Scientist: The target is nucleolar protein 8, with this sequence: MKVNRETKRLYVGGLSQDISVADLQNQFSRFGEVSDVEIITRKDDQGNPQKVFAYINISVAEADLKKCMSVLNKTKWKGGTLQIQLAKESFLHRRIWIIKT

The starting design is a 67-residue minibinder: PSVYSLLSESEKEELMRFMKDLNDDLMWILQNNESGMSEDELEARLDARMDRETEAMAKKILARRNQ

Here is the predicted structure of the unmutated complex.
Amino acid sequence: MKVNRETKRLYVGGLSQDISVADLQNQFSRFGEVSDVEIITRKDDQGNPQKVFAYINISVAEADLKKCMSVLNKTKWKGGTLQIQLAKESFLHRRIWIIKT
Amino acid sequence: PSVYSLLSESEKEELMRFMKDLNDDLMWILQNNESGMSEDELEARLDARMDRETEAMAKKILARRNQ
């Protein structure tokens, strides 16, 4: 019985430009409940391919998180090769006070 | 008083958009570390860069009021 689920935020890199929120939810949902999917598309120089990566939250027990990482990391998926890591703390979140009134 | 306290609500929104874009770029660099530095050292350098560029943008936004 899965008693101690924790919410972890994962960085998911190596995505093609066609990836959707639903694609990410479907791929990761077998390991835990997925929420707060954020897909980020960055342009480099004009005319170069965009970098596409995502952050997801997943509510998961530690053993299932390790399985998620070992099964999915570095696999080819929908035209890209997945890079999955625990997300680092955002530089923006430390500075949210700048805009609060 | 910090430069941030001098910004109007609309100027803070502009700064937030800049900060979100900058954050996305810096996070990619951190998550794809090719620098040869430890992740802790790289994170510290990017954190300092965030401070510098955010403050510089805030000053630039504020300066436009006086021109």

Where does it sit?

Colleague: Its first helix runs from the target's strands, around Tyr11, Arg42 and Phe53, across the loop from Ala87 to Phe91, to the helix spanning Leu92 to Ile99. Its second helix faces the target's Lys88, Phe91, Arg94 and Arg95. All the structures and outcomes here are computed, and none is a measurement.

Scientist: What does Asn23Val, in the binder's first helix, do?

Colleague: It makes a far poorer predicted binder. Asn23 hydrogen bonds to the target backbone at Phe91 and Leu92. Valine's side chain cannot, which may be the trouble, but the mutant's placement is too uncertain to interpret.

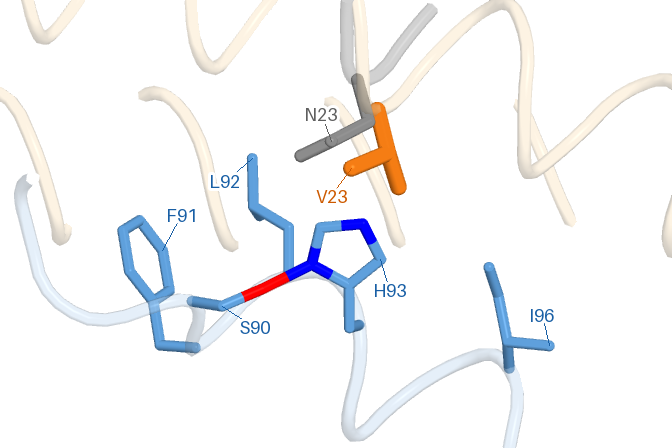
Asn23Val near target Ser90, Phe91 and Leu92, with the old side chain gray, the new one orange and target residues blue. Dashes in these pictures mark polar contacts in a single prediction; the text goes by what most predictions agree on, which may be fewer bonds.

Scientist: And Lys12Ile, earlier in that helix?

Colleague: It is predicted to be harmless. Lysine only grazes the target from Ile98 to Thr101, and isoleucine only grazes Ile98 and Ile99. A salt bridge appears between binder Lys20 and target Glu38, with no net benefit. We keep the starting design as the baseline until a mutant outranks it.

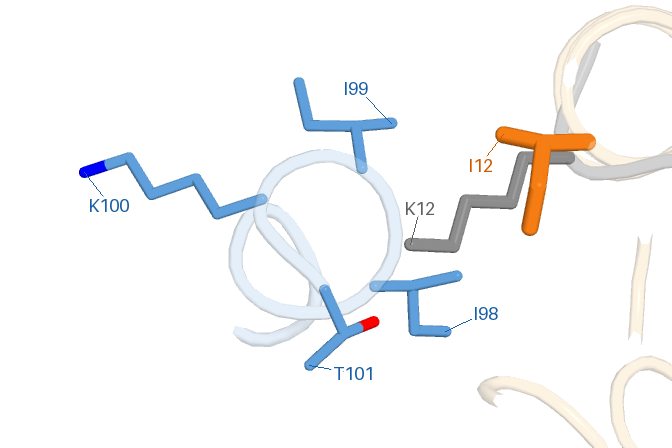
Lys12Ile with target Ile98, Ile99, Lys100 and Thr101.

Scientist: What about Leu46Lys in the second helix?

Colleague: Predicted binding is much weaker. Leu46 rests against the target's Phe91. The mutant has no reliable modelled position, but I suspect a charge is costly in the nonpolar lining around that ring.

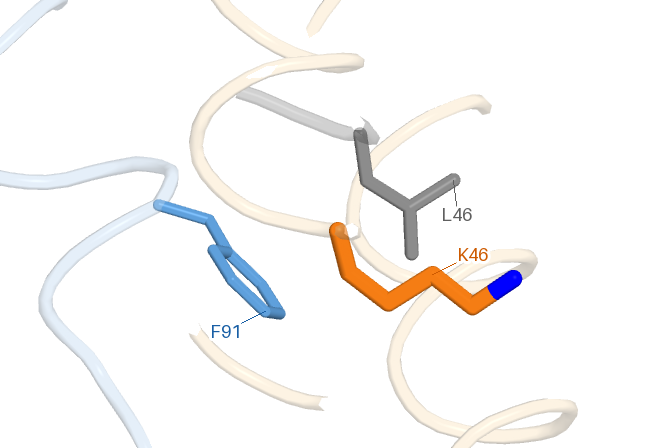
Leu46Lys beside target Phe91.

Scientist: Back in the first helix, how does Asp25Met fare?

Colleague: It ranks lower. Asp25 forms a salt bridge with the target's Arg42, whereas methionine only brushes Arg42 and Asp45. Losing that charge pair is the likely cost, though binder Met19 also loses contact with target Arg95.

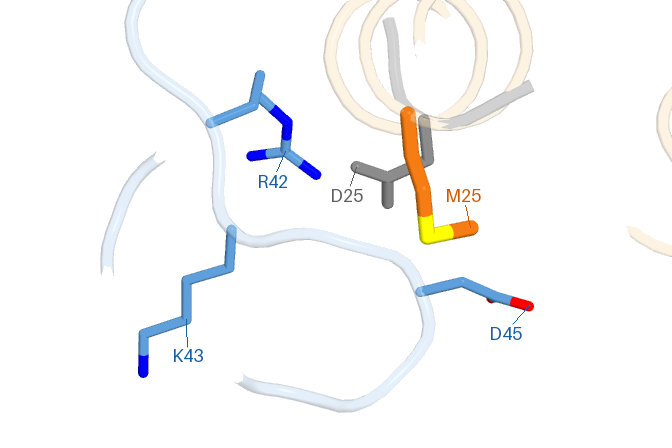
Asp25Met with target Arg42, Lys43 and Asp45.

Scientist: And Asp47Glu, in the second helix?

Colleague: The ranking is about the same. Asp47 touches the target's Phe91 and pairs with Arg94 and Arg95. The longer glutamate gives up the Arg94 bridge and a backbone hydrogen bond to Arg95, but keeps the Phe91 contact and Arg95 bridge. That may be enough, or new binder contacts with target Ile99 may compensate.

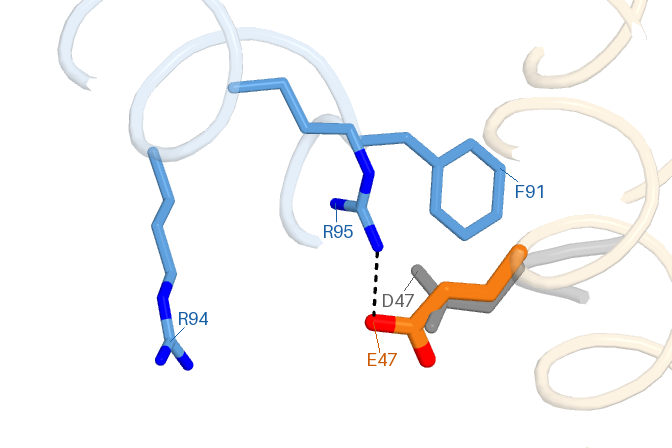
Asp47Glu with target Phe91, Arg94 and Arg95.

Scientist: What happens with Asn32His, in the loop between the helices?

Colleague: It is predicted to be harmful. Histidine preserves asparagine's hydrogen bonds to the target's Tyr11 and Gln83, and adds packing against Tyr11. However, the neighboring binder Gln31 loses its side-chain hydrogen bond to Gln85 and its hold on Lys88. The larger ring seems to be accommodated at its neighbor's expense.

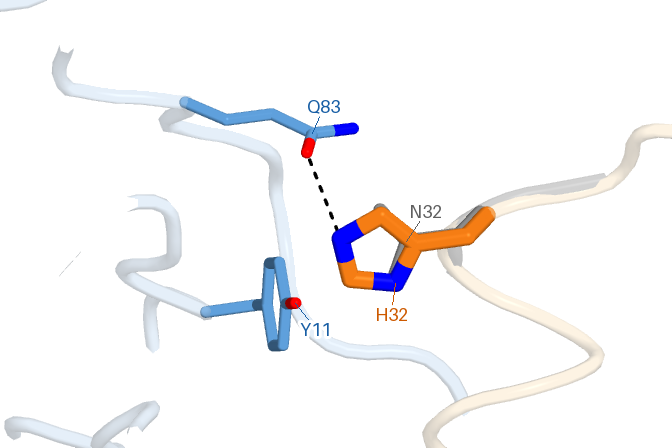
Asn32His with target Tyr11 and Gln83.

Scientist: How about Leu15Tyr in the first helix?

Colleague: Predicted binding is essentially unchanged. Leucine hardly reaches the target's Ile98, and tyrosine lies against it. Other contacts drop away, including binder Tyr4 with target Trp97 and binder Glu43 with target Arg94, so gains and losses may cancel.

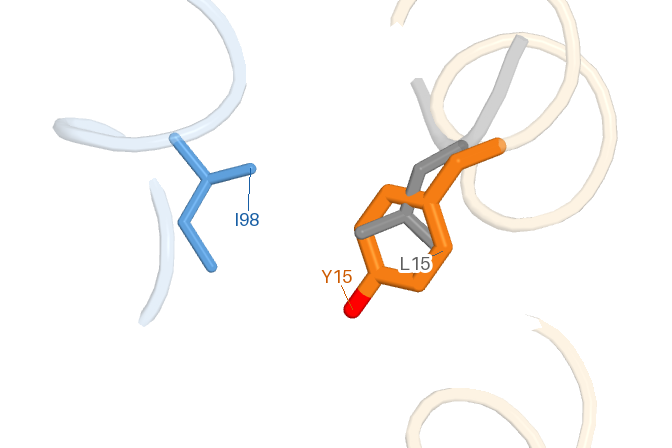
Leu15Tyr beside target Ile98.

Scientist: And Lys20Pro, further along?

Colleague: That mutant is a poorer predicted binder. Lys20 leans on the target's Leu92, which proline scarcely reaches. Proline also lacks the backbone NH that a helix uses for hydrogen bonding, so it may distort this stretch. New binder contacts with target Ile99 do not make up the difference.

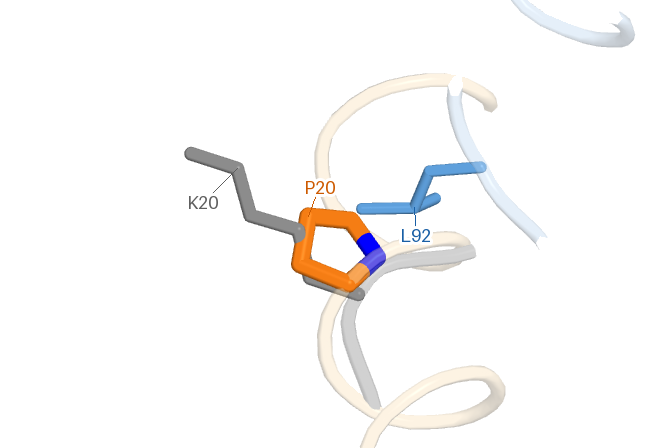
Lys20Pro beside target Leu92.

Scientist: What does Met27Ile do in the same helix?

Colleague: It ranks far lower. Met27 lies along the target's Lys88, Glu89, Ser90 and Phe91, while isoleucine retains only Phe91. Binder Gln31 also loses its hydrogen bond to the Lys88 backbone. A long, flexible chain apparently follows this loop in a way a shorter, branched one cannot.

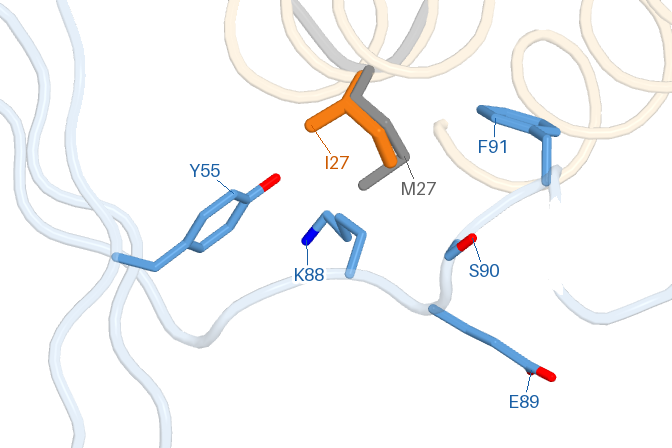
Met27Ile with target Tyr55 and Lys88 through Phe91.

Scientist: And Asp51Glu, in the second helix?

Colleague: The change is predicted to be neutral. Either acid forms a salt bridge with the target's Arg95, whose flexible side chain can presumably adjust to the extra length.

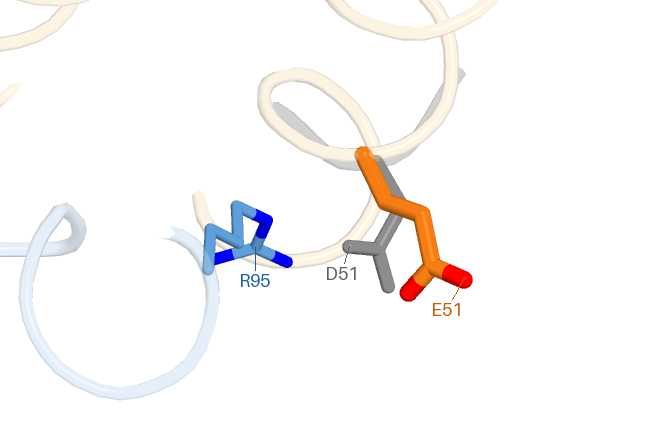
Asp51Glu beside target Arg95.

Scientist: What about Met16Tyr in the first helix?

Colleague: Predicted binding is stronger, and this mutant becomes the baseline. Methionine contacts the target's Leu92 and Ile99; tyrosine keeps both and reaches Ile96. Its broad ring probably covers this hydrophobic helix face more fully. Binder Lys20 also pairs with target Glu38, but that bridge brought no gain with Lys12Ile, so packing is the likelier explanation.

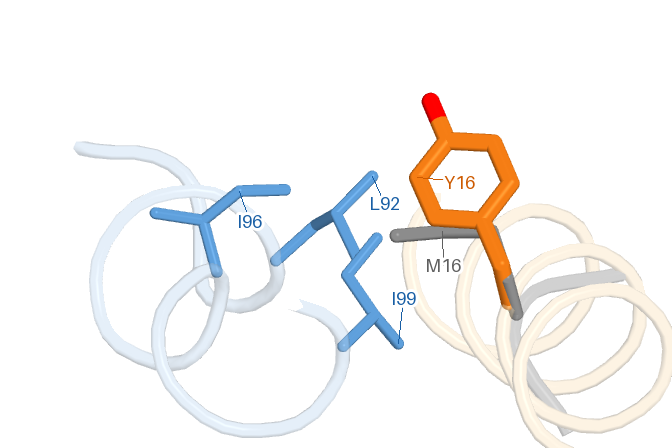
Met16Tyr with target Leu92, Ile96 and Ile99.

Scientist: On that baseline, how does Met27Asn fare?

Colleague: Predicted binding is far weaker. Like isoleucine, asparagine keeps Phe91 but loses the target's Lys88, Glu89 and Ser90, and binder Gln31 again lets go of the Lys88 backbone. With polar and nonpolar replacements behaving alike, methionine's reach and shape look decisive.

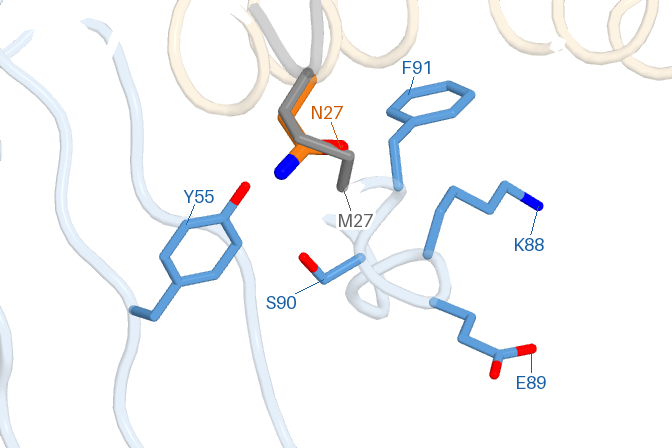
Met27Asn with target Tyr55 and Lys88 through Phe91.

Scientist: And Gln31His, at the end of the first helix?

Colleague: It is a better predicted binder, so it joins Met16Tyr in the baseline. Histidine gives up glutamine's side-chain hydrogen bond to the target's Gln85, but keeps the backbone-mediated bonds with Gln85 and Lys88. Packing on Tyr11 and Lys88 now extends to Gln85 and Ala87. A flat ring that can still hydrogen bond seems to fit this junction of strand and loop more snugly.

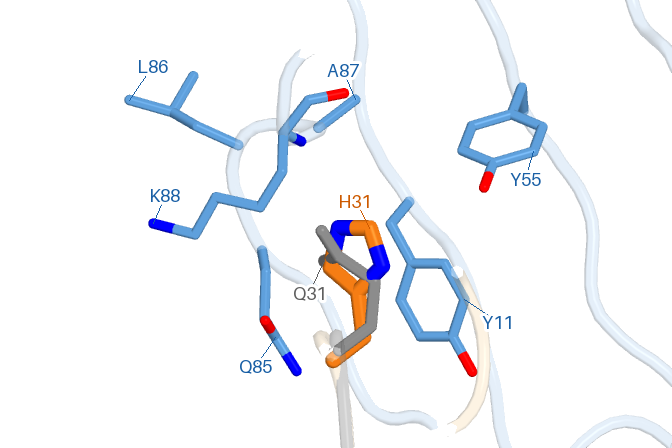
Gln31His with target Tyr11, Tyr55 and Gln85 through Lys88.

Scientist: What does Glu39Gln do in the second helix?

Colleague: It ranks about level with the baseline. Glu39 forms a salt bridge with the target's Lys88, while neutral glutamine barely meets it, so that pair seems to contribute little. Binder His31 also loses Ala87, suggesting that this contact alone does not explain histidine's advantage.

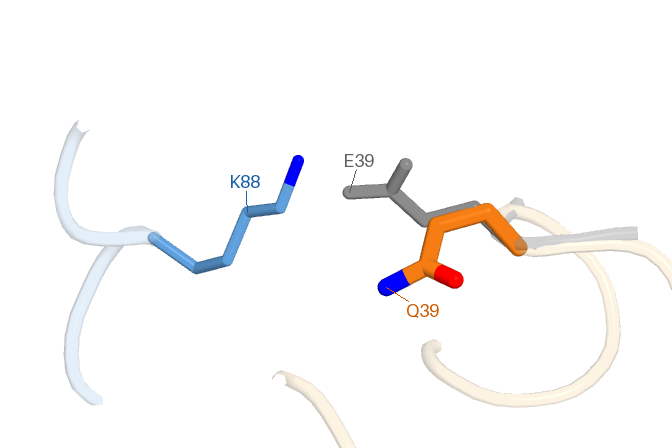
Glu39Gln beside target Lys88.

Scientist: How about Asn23Ser in the first helix?

Colleague: It is predicted to be harmless. In this baseline, Asn23 hydrogen bonds to the target's Ser90 as well as the backbone of Phe91 and Leu92. Serine loses the Ser90 bond, but its hydroxyl maintains the backbone ones. Those look like the important bonds, consistent with the valine result.

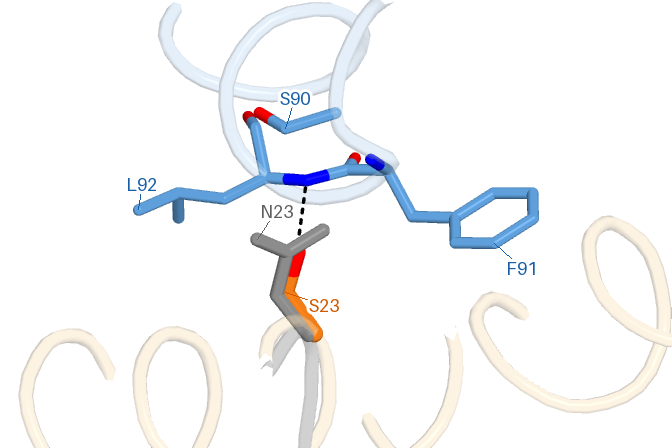
Asn23Ser with target Ser90, Phe91 and Leu92.

Scientist: And Glu39Asn?

Colleague: Predicted binding stays about the same. The shorter amide also gives up the salt bridge and only skims the target's Lys88. Perhaps water competes for these charges, leaving little net reward for pairing them.

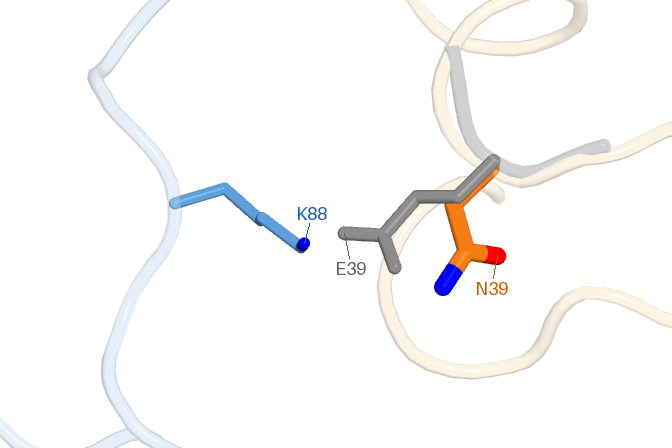
Glu39Asn beside target Lys88.

Scientist: What happens with Asp21Met in the first helix?

Colleague: The ranking hardly moves. Asp21 has a salt bridge and a backbone hydrogen bond to the target's Arg42; methionine simply lies against that arginine. The same swap at binder position 25 ranked lower and left almost no contact. Retained packing, with Asp25 still available to supply charge, may explain the difference.

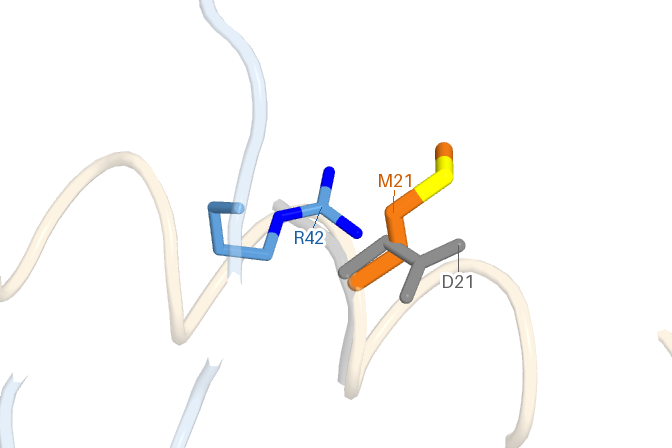
Asp21Met beside target Arg42.

Scientist: And Tyr4Glu, in the loop at the binder's start?

Colleague: It is predicted to be harmful. Tyrosine contacts the target's Trp97 and Ile98, and glutamate keeps only Ile98. The Trp97 contact also vanished in harmless mutants, so its loss is an incomplete explanation. Placing a charge against this hydrophobic patch may add to the cost.

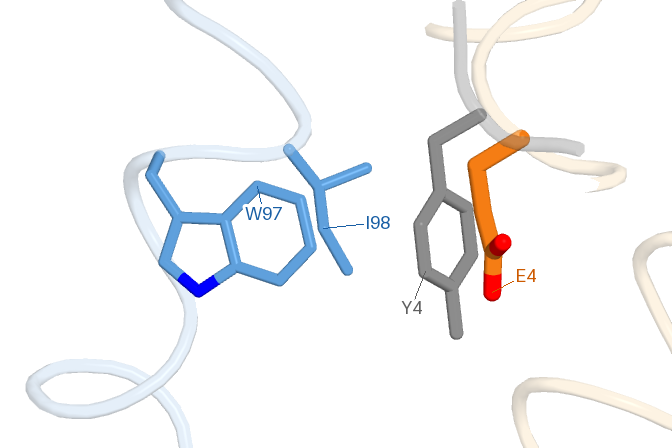
Tyr4Glu with target Trp97 and Ile98.

Scientist: What about Asn23Leu?

Colleague: It is a much poorer predicted binder. Leucine touches the target's Phe91, Leu92 and Arg95 but makes none of asparagine's hydrogen bonds, and binder Tyr16 loses Leu92. Taken with valine and serine, this suggests that the target backbone needs a polar partner here, despite the hydrophobic surroundings.

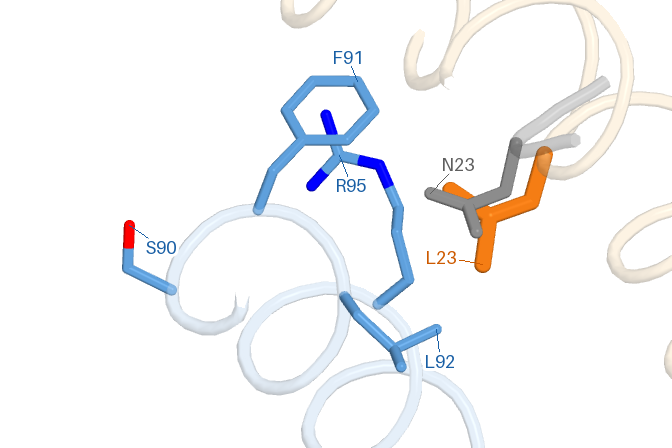
Asn23Leu with target Ser90, Phe91, Leu92 and Arg95.

Scientist: Which design comes out best overall?

Colleague: The one carrying Met16Tyr + Gln31His. It ranks far higher than the start, and its interface is predicted with confidence. Its sequence is: PSVYSLLSESEKEELYRFMKDLNDDLMWILHNNESGMSEDELEARLDARMDRETEAMAKKILARRNQ

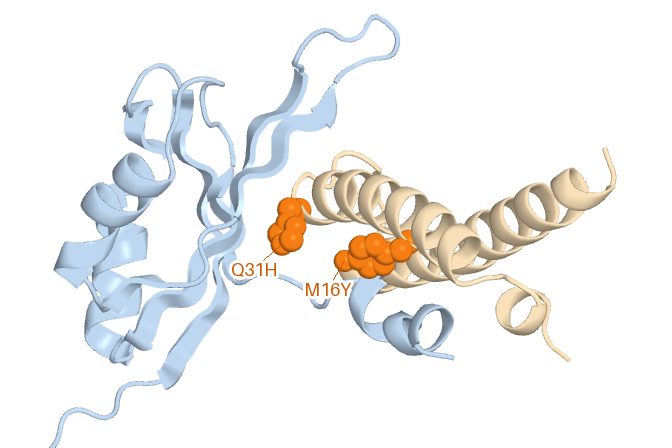
The final complex, with the target pale blue, the binder pale orange and the changed side chains, Tyr16 and His31, as orange spheres.

Scientist: So what does this target want from a binder?

Colleague: The predictions favor a close fit around the target's loop from Lys88 to Phe91. That means a small hydrogen-bonding side chain at binder position 23, asparagine or serine, a long methionine at 27, and a nonpolar residue such as leucine at 46. On either side, they favor rings: tyrosine at 16 over the target's Leu92, Ile96 and Ile99, histidine at 31 beside Tyr11 and Gln85, and tyrosine at 4 against Trp97 and Ile98.

Salt bridges appear unequal in value. Binder Asp25 is worth keeping opposite target Arg42, while the charges at 21 and 39 are individually dispensable, and either acid serves at 47 and 51. Positions 12 and 15 tolerate the replacements tried. The predictions argue against hydrophobic side chains at 23, shorter ones at 27, lysine at 46, glutamate at 4, histidine at 32 and proline within the helix at 20.